Interviewer: The target is a HicB-like antitoxin domain protein from Alphaproteobacteria, and the binder is a nanobody.

Target sequence: MAYYTAILHRGGDDSIGVSFPDLPGCIAQGDSVDAALVSAEDAATFHVEGLIEAGEAVPVARSLDALRADPEFFDDFAGNIAVVLVPLTIPSRSVRVNLTFDENLLAAIDRAAERTGASRSGFLADAARAKLTAA

Starting design: DVQLVESGGGLVQAGGSLGLSCAASGTDISKNYMGWYRQAPGKQREMVATSYRDRPPFYADSAKGRFTISRDNAKNTVYLQMNSLKPEDTAVYYCNYIVILGGGRYENYWGQGTQVTVSS

Folding the sequences together gives this model.
Amino acid sequence: MAYYTAILHRGGDDSIGVSFPDLPGCIAQGDSVDAALVSAEDAATFHVEGLIEAGEAVPVARSLDALRADPEFFDDFAGNIAVVLVPLTIPSRSVRVNLTFDENLLAAIDRAAERTGASRSGFLADAARAKLTAA
Amino acid sequence: DVQLVESGGGLVQAGGSLGLSCAASGTDISKNYMGWYRQAPGKQREMVATSYRDRPPFYADSAKGRFTISRDNAKNTVYLQMNSLKPEDTAVYYCNYIVILGGGRYENYWGQGTQVTVSS
């Protein structure tokens, strides 16, 4: 479990933007702080997974003190709406598993995944993450 | 004023290919986030691909292996090459440009959108 600093910004259209100092190229947005943070966790997860698949190093999550001292981010910290820590489980290796589901439930899962453009595995992983953090 | 103009949309048969382009003006895209999003009827707008400077691009799971984002900084233009198109890819495709301004602010620019329709 790593905690990446996320910085929240307000857009001229009152949308909320989220940037990650230690994950350059990772951006999320939403119509509210809550929506933006949900999107931010997803975006950071996709970003880290993409780095691993590309064979690139995952940047180390620096401390908030180190980030506040970095001149590149002085303006971001001086006037942001909020700074939050986004927990990520850094993917290790994928493990193949066999599961048994009720046939009707699995069909419903597949329809929901298709509506959002997700795979079965991706939908199930997202659902599991949501349940683990809700506890 | 920043303007983004998409082109290249149209009707294509399943299994076909289509190339989208997004010409930017009023800004220099070389140092900032560019992306492609799409919105199908009755669905929320979703990320398809993003590009940031010289970093490897990132793709949604639905796009990996089929779509390629690229940019030409000299033409201030970003592209989306879409191969092996499926009816599920039918959507309005939007170019997105984001600038983090600091001081608690960011700018978020969208093009007008270009319709992509994939017939079965």

How does this design sit?

Designer: Its CDR3 lies against the target's strands, where binder Tyr106 makes numerous contacts. Binder Tyr33 and Tyr52 cover the target loop around Gly25, Phe58 rests on a target helix, and Lys64 pairs with target Glu53. Numbering is sequential along each chain, without an antibody scheme. All structures and outcomes here are computed predictions rather than laboratory measurements.

Interviewer: What does Tyr106Lys do in the binder?

Designer: It brings a large predicted loss. The tyrosine lies against target His9, Arg10, Gly11, Ile16 and Gly17, hydrogen-bonds to Ser15 and Gln29, and pairs its backbone with Arg10. With lysine, no reliable pose emerges. A flexible, charged chain probably cannot replace a flat ring here.

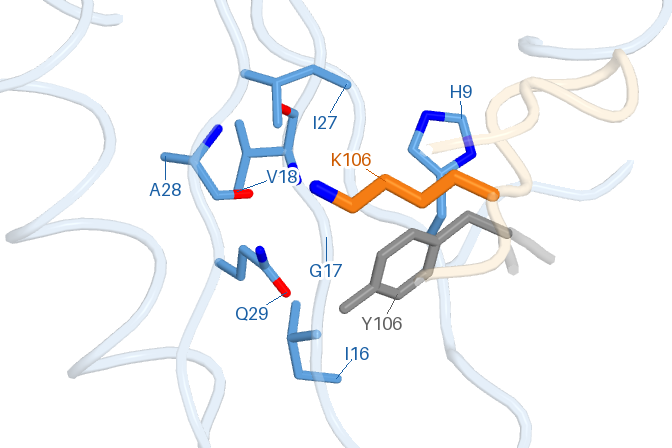
Tyr106Lys overlaid on the earlier pose near target His9, Ile16 and Gln29, with the old side chain gray, the new one orange and target residues blue. These views use one predicted model apiece and draw its polar contacts as dashes; the text goes by what most predictions agree on, which may be fewer bonds.

Interviewer: And Gly104Leu, also in CDR3?

Designer: That is a predicted loss. The glycine forms backbone hydrogen bonds with target Arg10 and Gly79, while the leucine variant has no dependable placement. Such a close approach may need glycine's small size or backbone freedom.

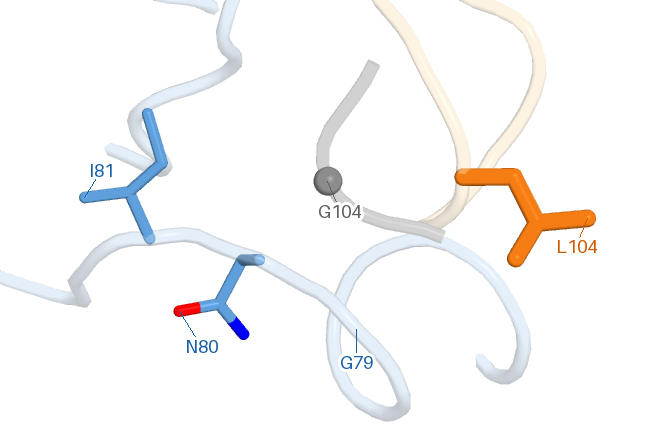
Gly104Leu overlaid on the earlier pose beside target Gly79, Asn80 and Ile81.

Interviewer: How does Tyr106Glu fare?

Designer: The predicted loss is large, and the binding pose becomes uncertain. Glutamate can accept hydrogen bonds but offers no ring to cover the target strands. Both charges now fare badly, which suggests the missing tyrosine matters more than the sign of the charge.

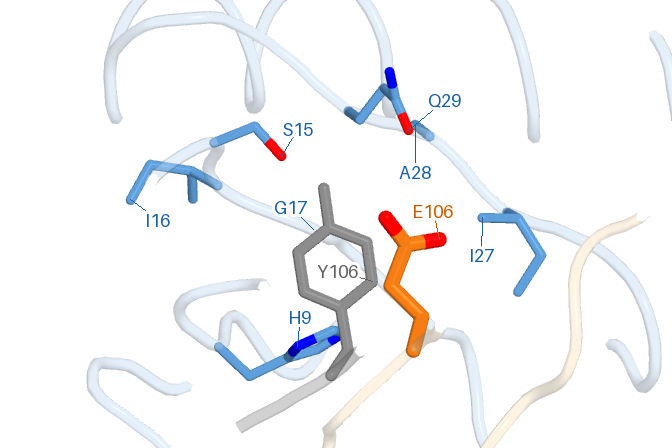
Tyr106Glu with target His9, Ser15, Ile16 and Gln29.

Interviewer: What about Tyr106Ala?

Designer: Again a large predicted loss, with no settled pose. Alanine removes the ring and hydroxyl without adding charge, so unwanted charge alone cannot explain the results at this position.

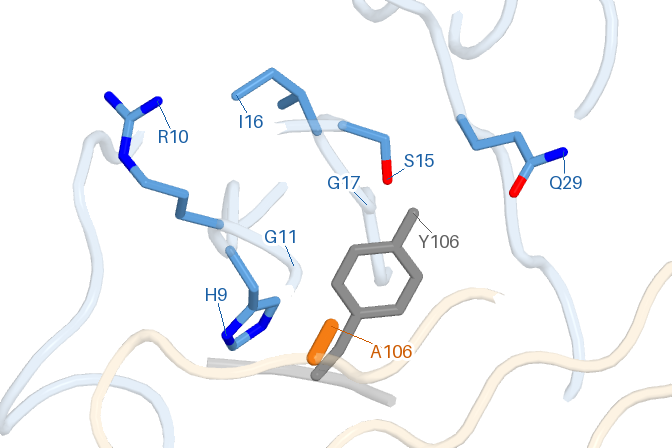
Tyr106Ala with target His9, Arg10, Gly17 and Gln29.

Interviewer: What happens with Asn108Ser?

Designer: It gives a predicted gain and becomes the running best. Both asparagine and serine hydrogen-bond to target Gln29, so the contacts don't explain the improvement. Perhaps the shorter side chain makes that bond with less crowding.

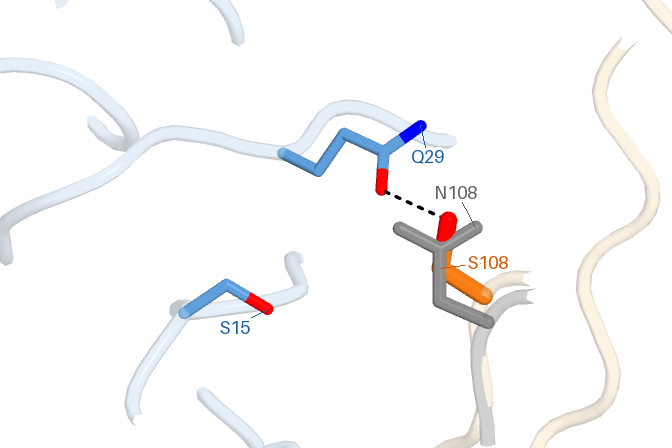
Asn108Ser beside target Ser15 and Gln29.

Interviewer: And Phe58Leu, in CDR2?

Designer: A predicted gain, so it joins Ser108 in the running best. Phenylalanine touches His47, Gly50 and Leu51 of the target helix. Leucine keeps His47 but otherwise meets Ala43 and Phe46, and binder Tyr37 now packs against target Gln29. The smaller hydrophobic side chain may let the nanobody settle more snugly.

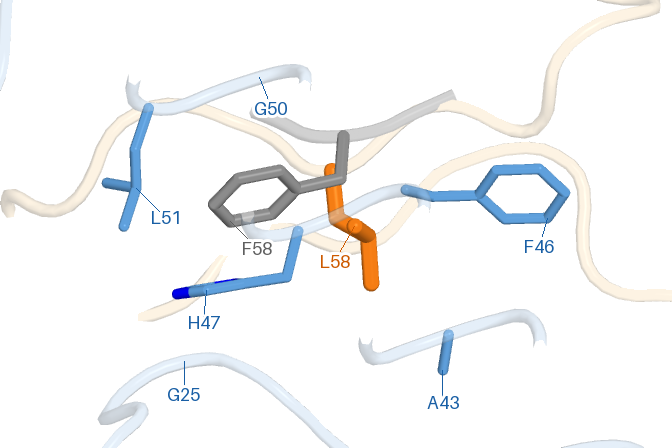
Phe58Leu with target Ala43, Phe46, His47, Gly50 and Leu51.

Interviewer: How does Tyr52Arg compare with that design?

Designer: It suffers a large predicted loss. Tyrosine rests on target Gly25, and arginine leaves the complex without a trustworthy pose. Glycine exposes the loop's backbone, which plausibly suits a rigid ring better than a long, charged chain.

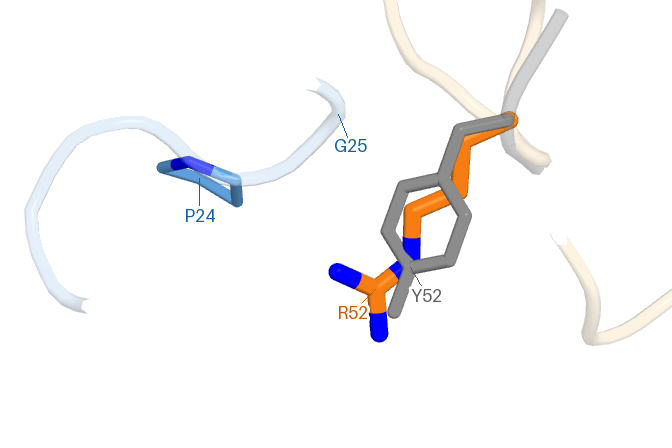
Tyr52Arg overlaid on the earlier pose near target Pro24 and Gly25.

Interviewer: What comes of Arg105Leu?

Designer: The prediction is essentially unchanged, so the running best keeps arginine, which only grazes target His9, Arg10 and Gly12. Leucine packs against Arg10, and binder Gly103 and Gly104 gain backbone hydrogen bonds to target Ala78. Those additions bring no net benefit, though the positive charge appears dispensable.

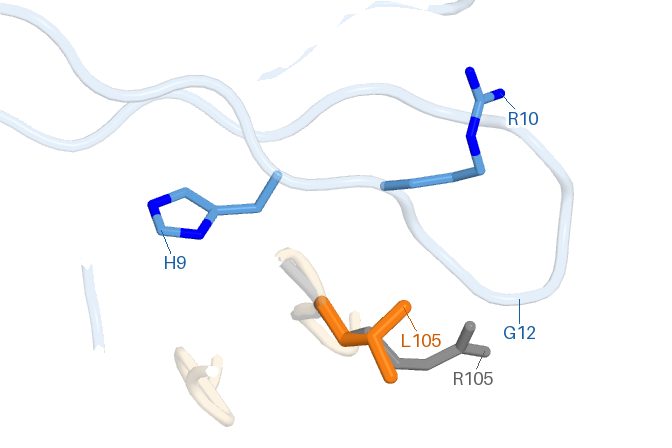
Arg105Leu near target His9, Arg10 and Gly12.

Interviewer: And Gly102Asp?

Designer: A large predicted loss follows. The glycine just brushes target Asp75, and with aspartate the binder finds no convincing placement. Repulsion between the two acids is one possible cause, and disturbing a glycine-rich turn is another.

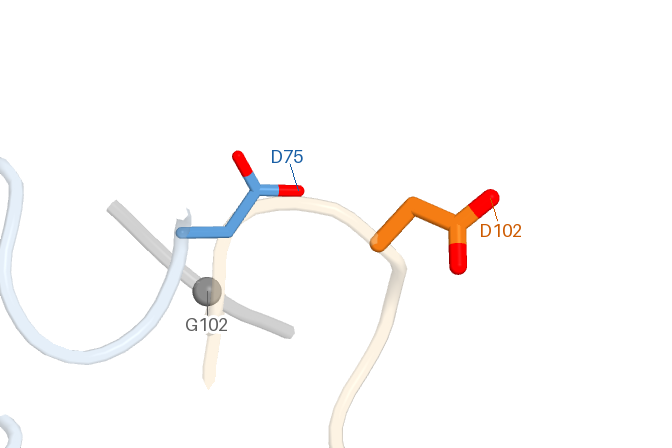
Gly102Asp overlaid on the earlier pose beside target Asp75.

Interviewer: What does Thr50Ala do in the binder's CDR2?

Designer: It produces a predicted loss. Threonine makes only light contact with target Gly25 and Ile27, and alanine keeps no consistent contact. Even that marginal touch may help, or threonine may support neighboring binder side chains.

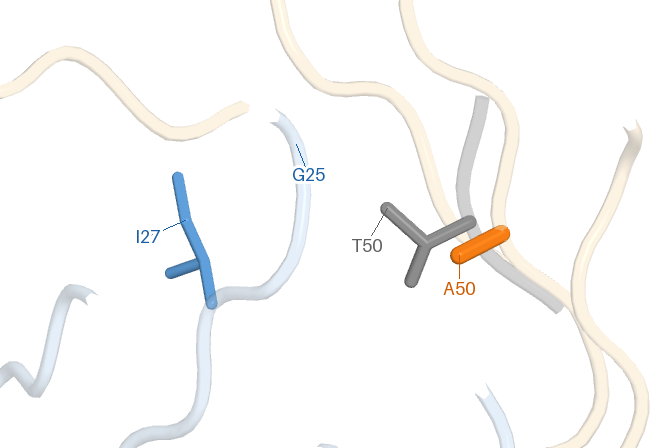
Thr50Ala near target Gly25 and Ile27.

Interviewer: How about Ile98Leu?

Designer: The predicted loss is large. Both isomers pack against target Ile27 and Gln29, but with leucine, binder Tyr106 loses its hydrogen bond to Gln29. Moving the branch point may disturb how these residues fit together, despite the similar hydrophobicity.

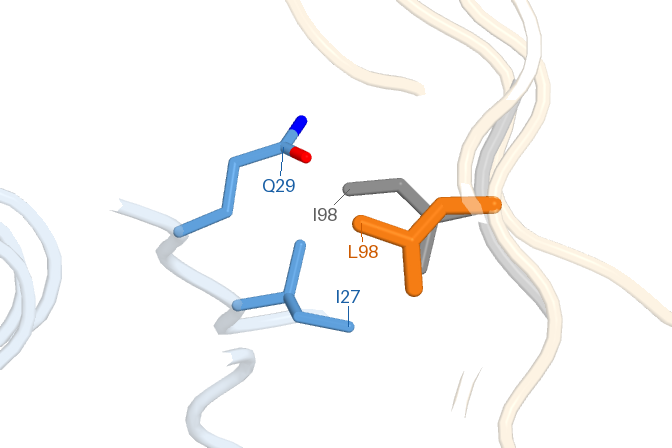
Ile98Leu against target Ile27 and Gln29.

Interviewer: What is the outcome of Tyr52Phe?

Designer: It comes out as a predicted loss. The ring still covers target Gly25 and adds Pro24, while binder Leu58 picks up target Gly50. However, binder Tyr33 loses Gly25, binder Tyr37 loses its packing and hydrogen bond with Gln29, and binder Asp61 comes near the like-charged target Glu53. The hydroxyl seems to help maintain the wider arrangement.

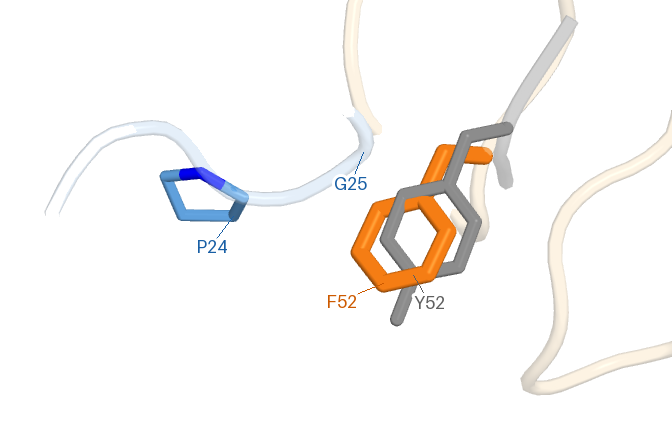
Tyr52Phe beside target Pro24 and Gly25.

Interviewer: And Thr50Ser?

Designer: Another predicted loss. Serine does not hold threonine's light contacts with the target loop. Binder Tyr37 also stops packing on target Gln29, and binder Leu58 leaves target Phe46. Since alanine and serine both fall short, threonine's branched shape probably contributes something a hydroxyl alone cannot.

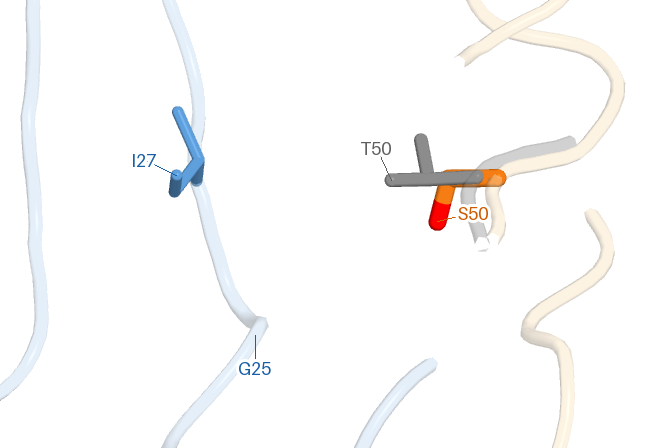
Thr50Ser near target Gly25 and Ile27.

Interviewer: Where does Ser108Lys leave the design?

Designer: With a large predicted loss. Lysine keeps the hydrogen bond to target Gln29 and adds a salt bridge to target Asp13. Yet the surrounding contacts shift as they do with Tyr52Phe, including binder Tyr33 leaving Gly25 and Tyr37 leaving Gln29. The longer side chain may unsettle the fit by more than a salt bridge repays.

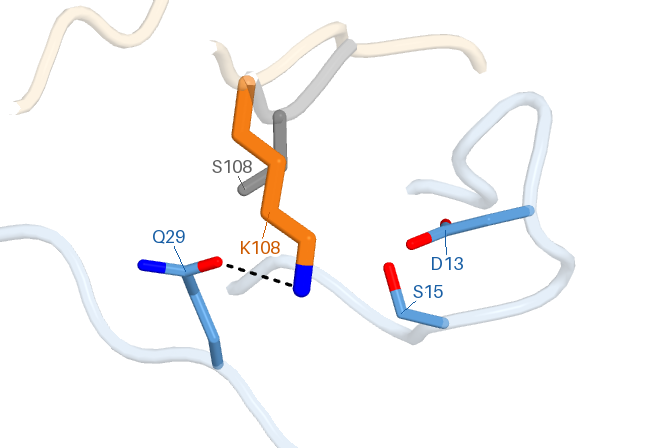
Ser108Lys with target Asp13, Ser15 and Gln29.

Interviewer: What about Tyr52Ile?

Designer: This step yields a large predicted loss. Isoleucine still touches target Gly25, but binder Tyr33 no longer does, and binder Tyr37 again gives up Gln29. Phenylalanine costs less than isoleucine or arginine, suggesting that the ring supplies part of the fit and the hydroxyl adds to it.

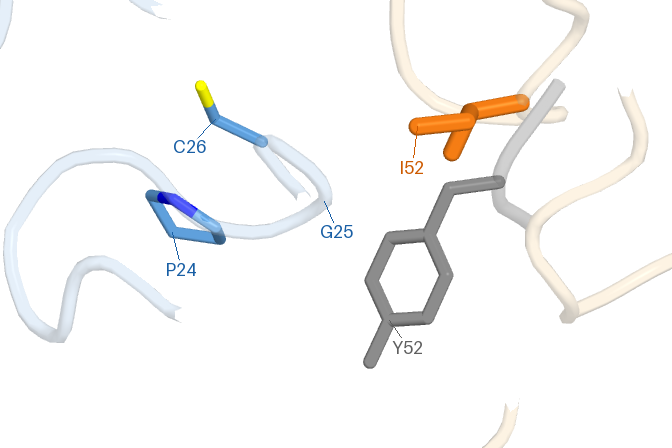
Tyr52Ile beside target Pro24, Gly25 and Cys26.

Interviewer: How does Tyr106Ser turn out?

Designer: As a large predicted loss, with no credible pose. Serine retains a hydroxyl, but presumably can neither span the distance to target Ser15 and Gln29 nor cover the strands as the ring does.

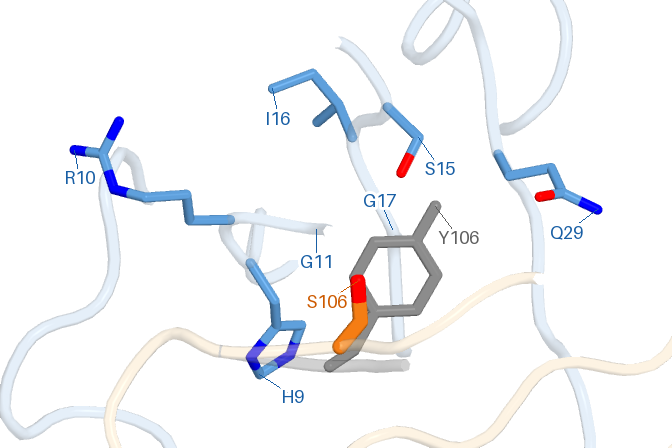
Tyr106Ser with target His9, Ser15, Gly17 and Gln29.

Interviewer: And Arg105Gly?

Designer: That mutation causes a large predicted loss. Arginine's faint contacts with target His9, Arg10 and Gly12 shrink to His9 alone, which hardly explains the size. Leucine is tolerated here, so a likelier cause is that extending the run of glycines makes CDR3 too flexible.

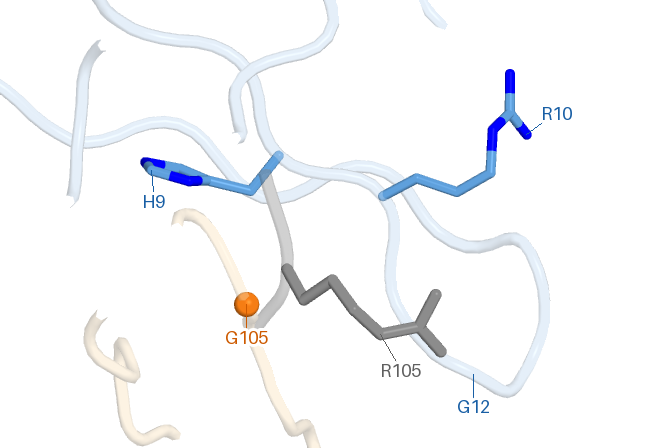
Arg105Gly near target His9, Arg10 and Gly12.

Interviewer: Which design is best overall?

Designer: The one carrying Phe58Leu + Asn108Ser. It shows a large predicted gain over the start, although confidence in its interface is only moderate.

Final design: DVQLVESGGGLVQAGGSLGLSCAASGTDISKNYMGWYRQAPGKQREMVATSYRDRPPLYADSAKGRFTISRDNAKNTVYLQMNSLKPEDTAVYYCNYIVILGGGRYESYWGQGTQVTVSS

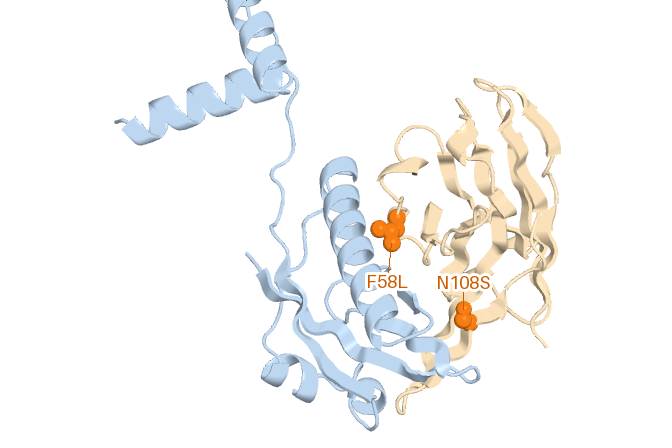
The whole final complex, with the target pale blue, the binder pale orange and the side chains changed by Phe58Leu + Asn108Ser as orange spheres.

Interviewer: What does this target want from a binder?

Designer: On the target's strands, the predictions favor binder Tyr106, whose ring covers the surface and whose hydroxyl offers hydrogen bonds. Target Gln29 is a hub, best met by isoleucine at binder position 98 and a small, polar serine at 108, with framework Tyr37 alongside. Over the target's Gly25 loop, they favor binder Tyr52 and a branched Thr50. Against the helix bearing target Phe46 and His47, leucine at binder position 58 suits better than phenylalanine.

In CDR3, they favor keeping glycine at 102 and 104, and a substantial side chain such as arginine or leucine at 105. They argue against replacing Tyr52 or Tyr106, shrinking Thr50, putting an acid beside target Asp75, or reaching for a salt bridge from position 108 at the expense of the surrounding fit.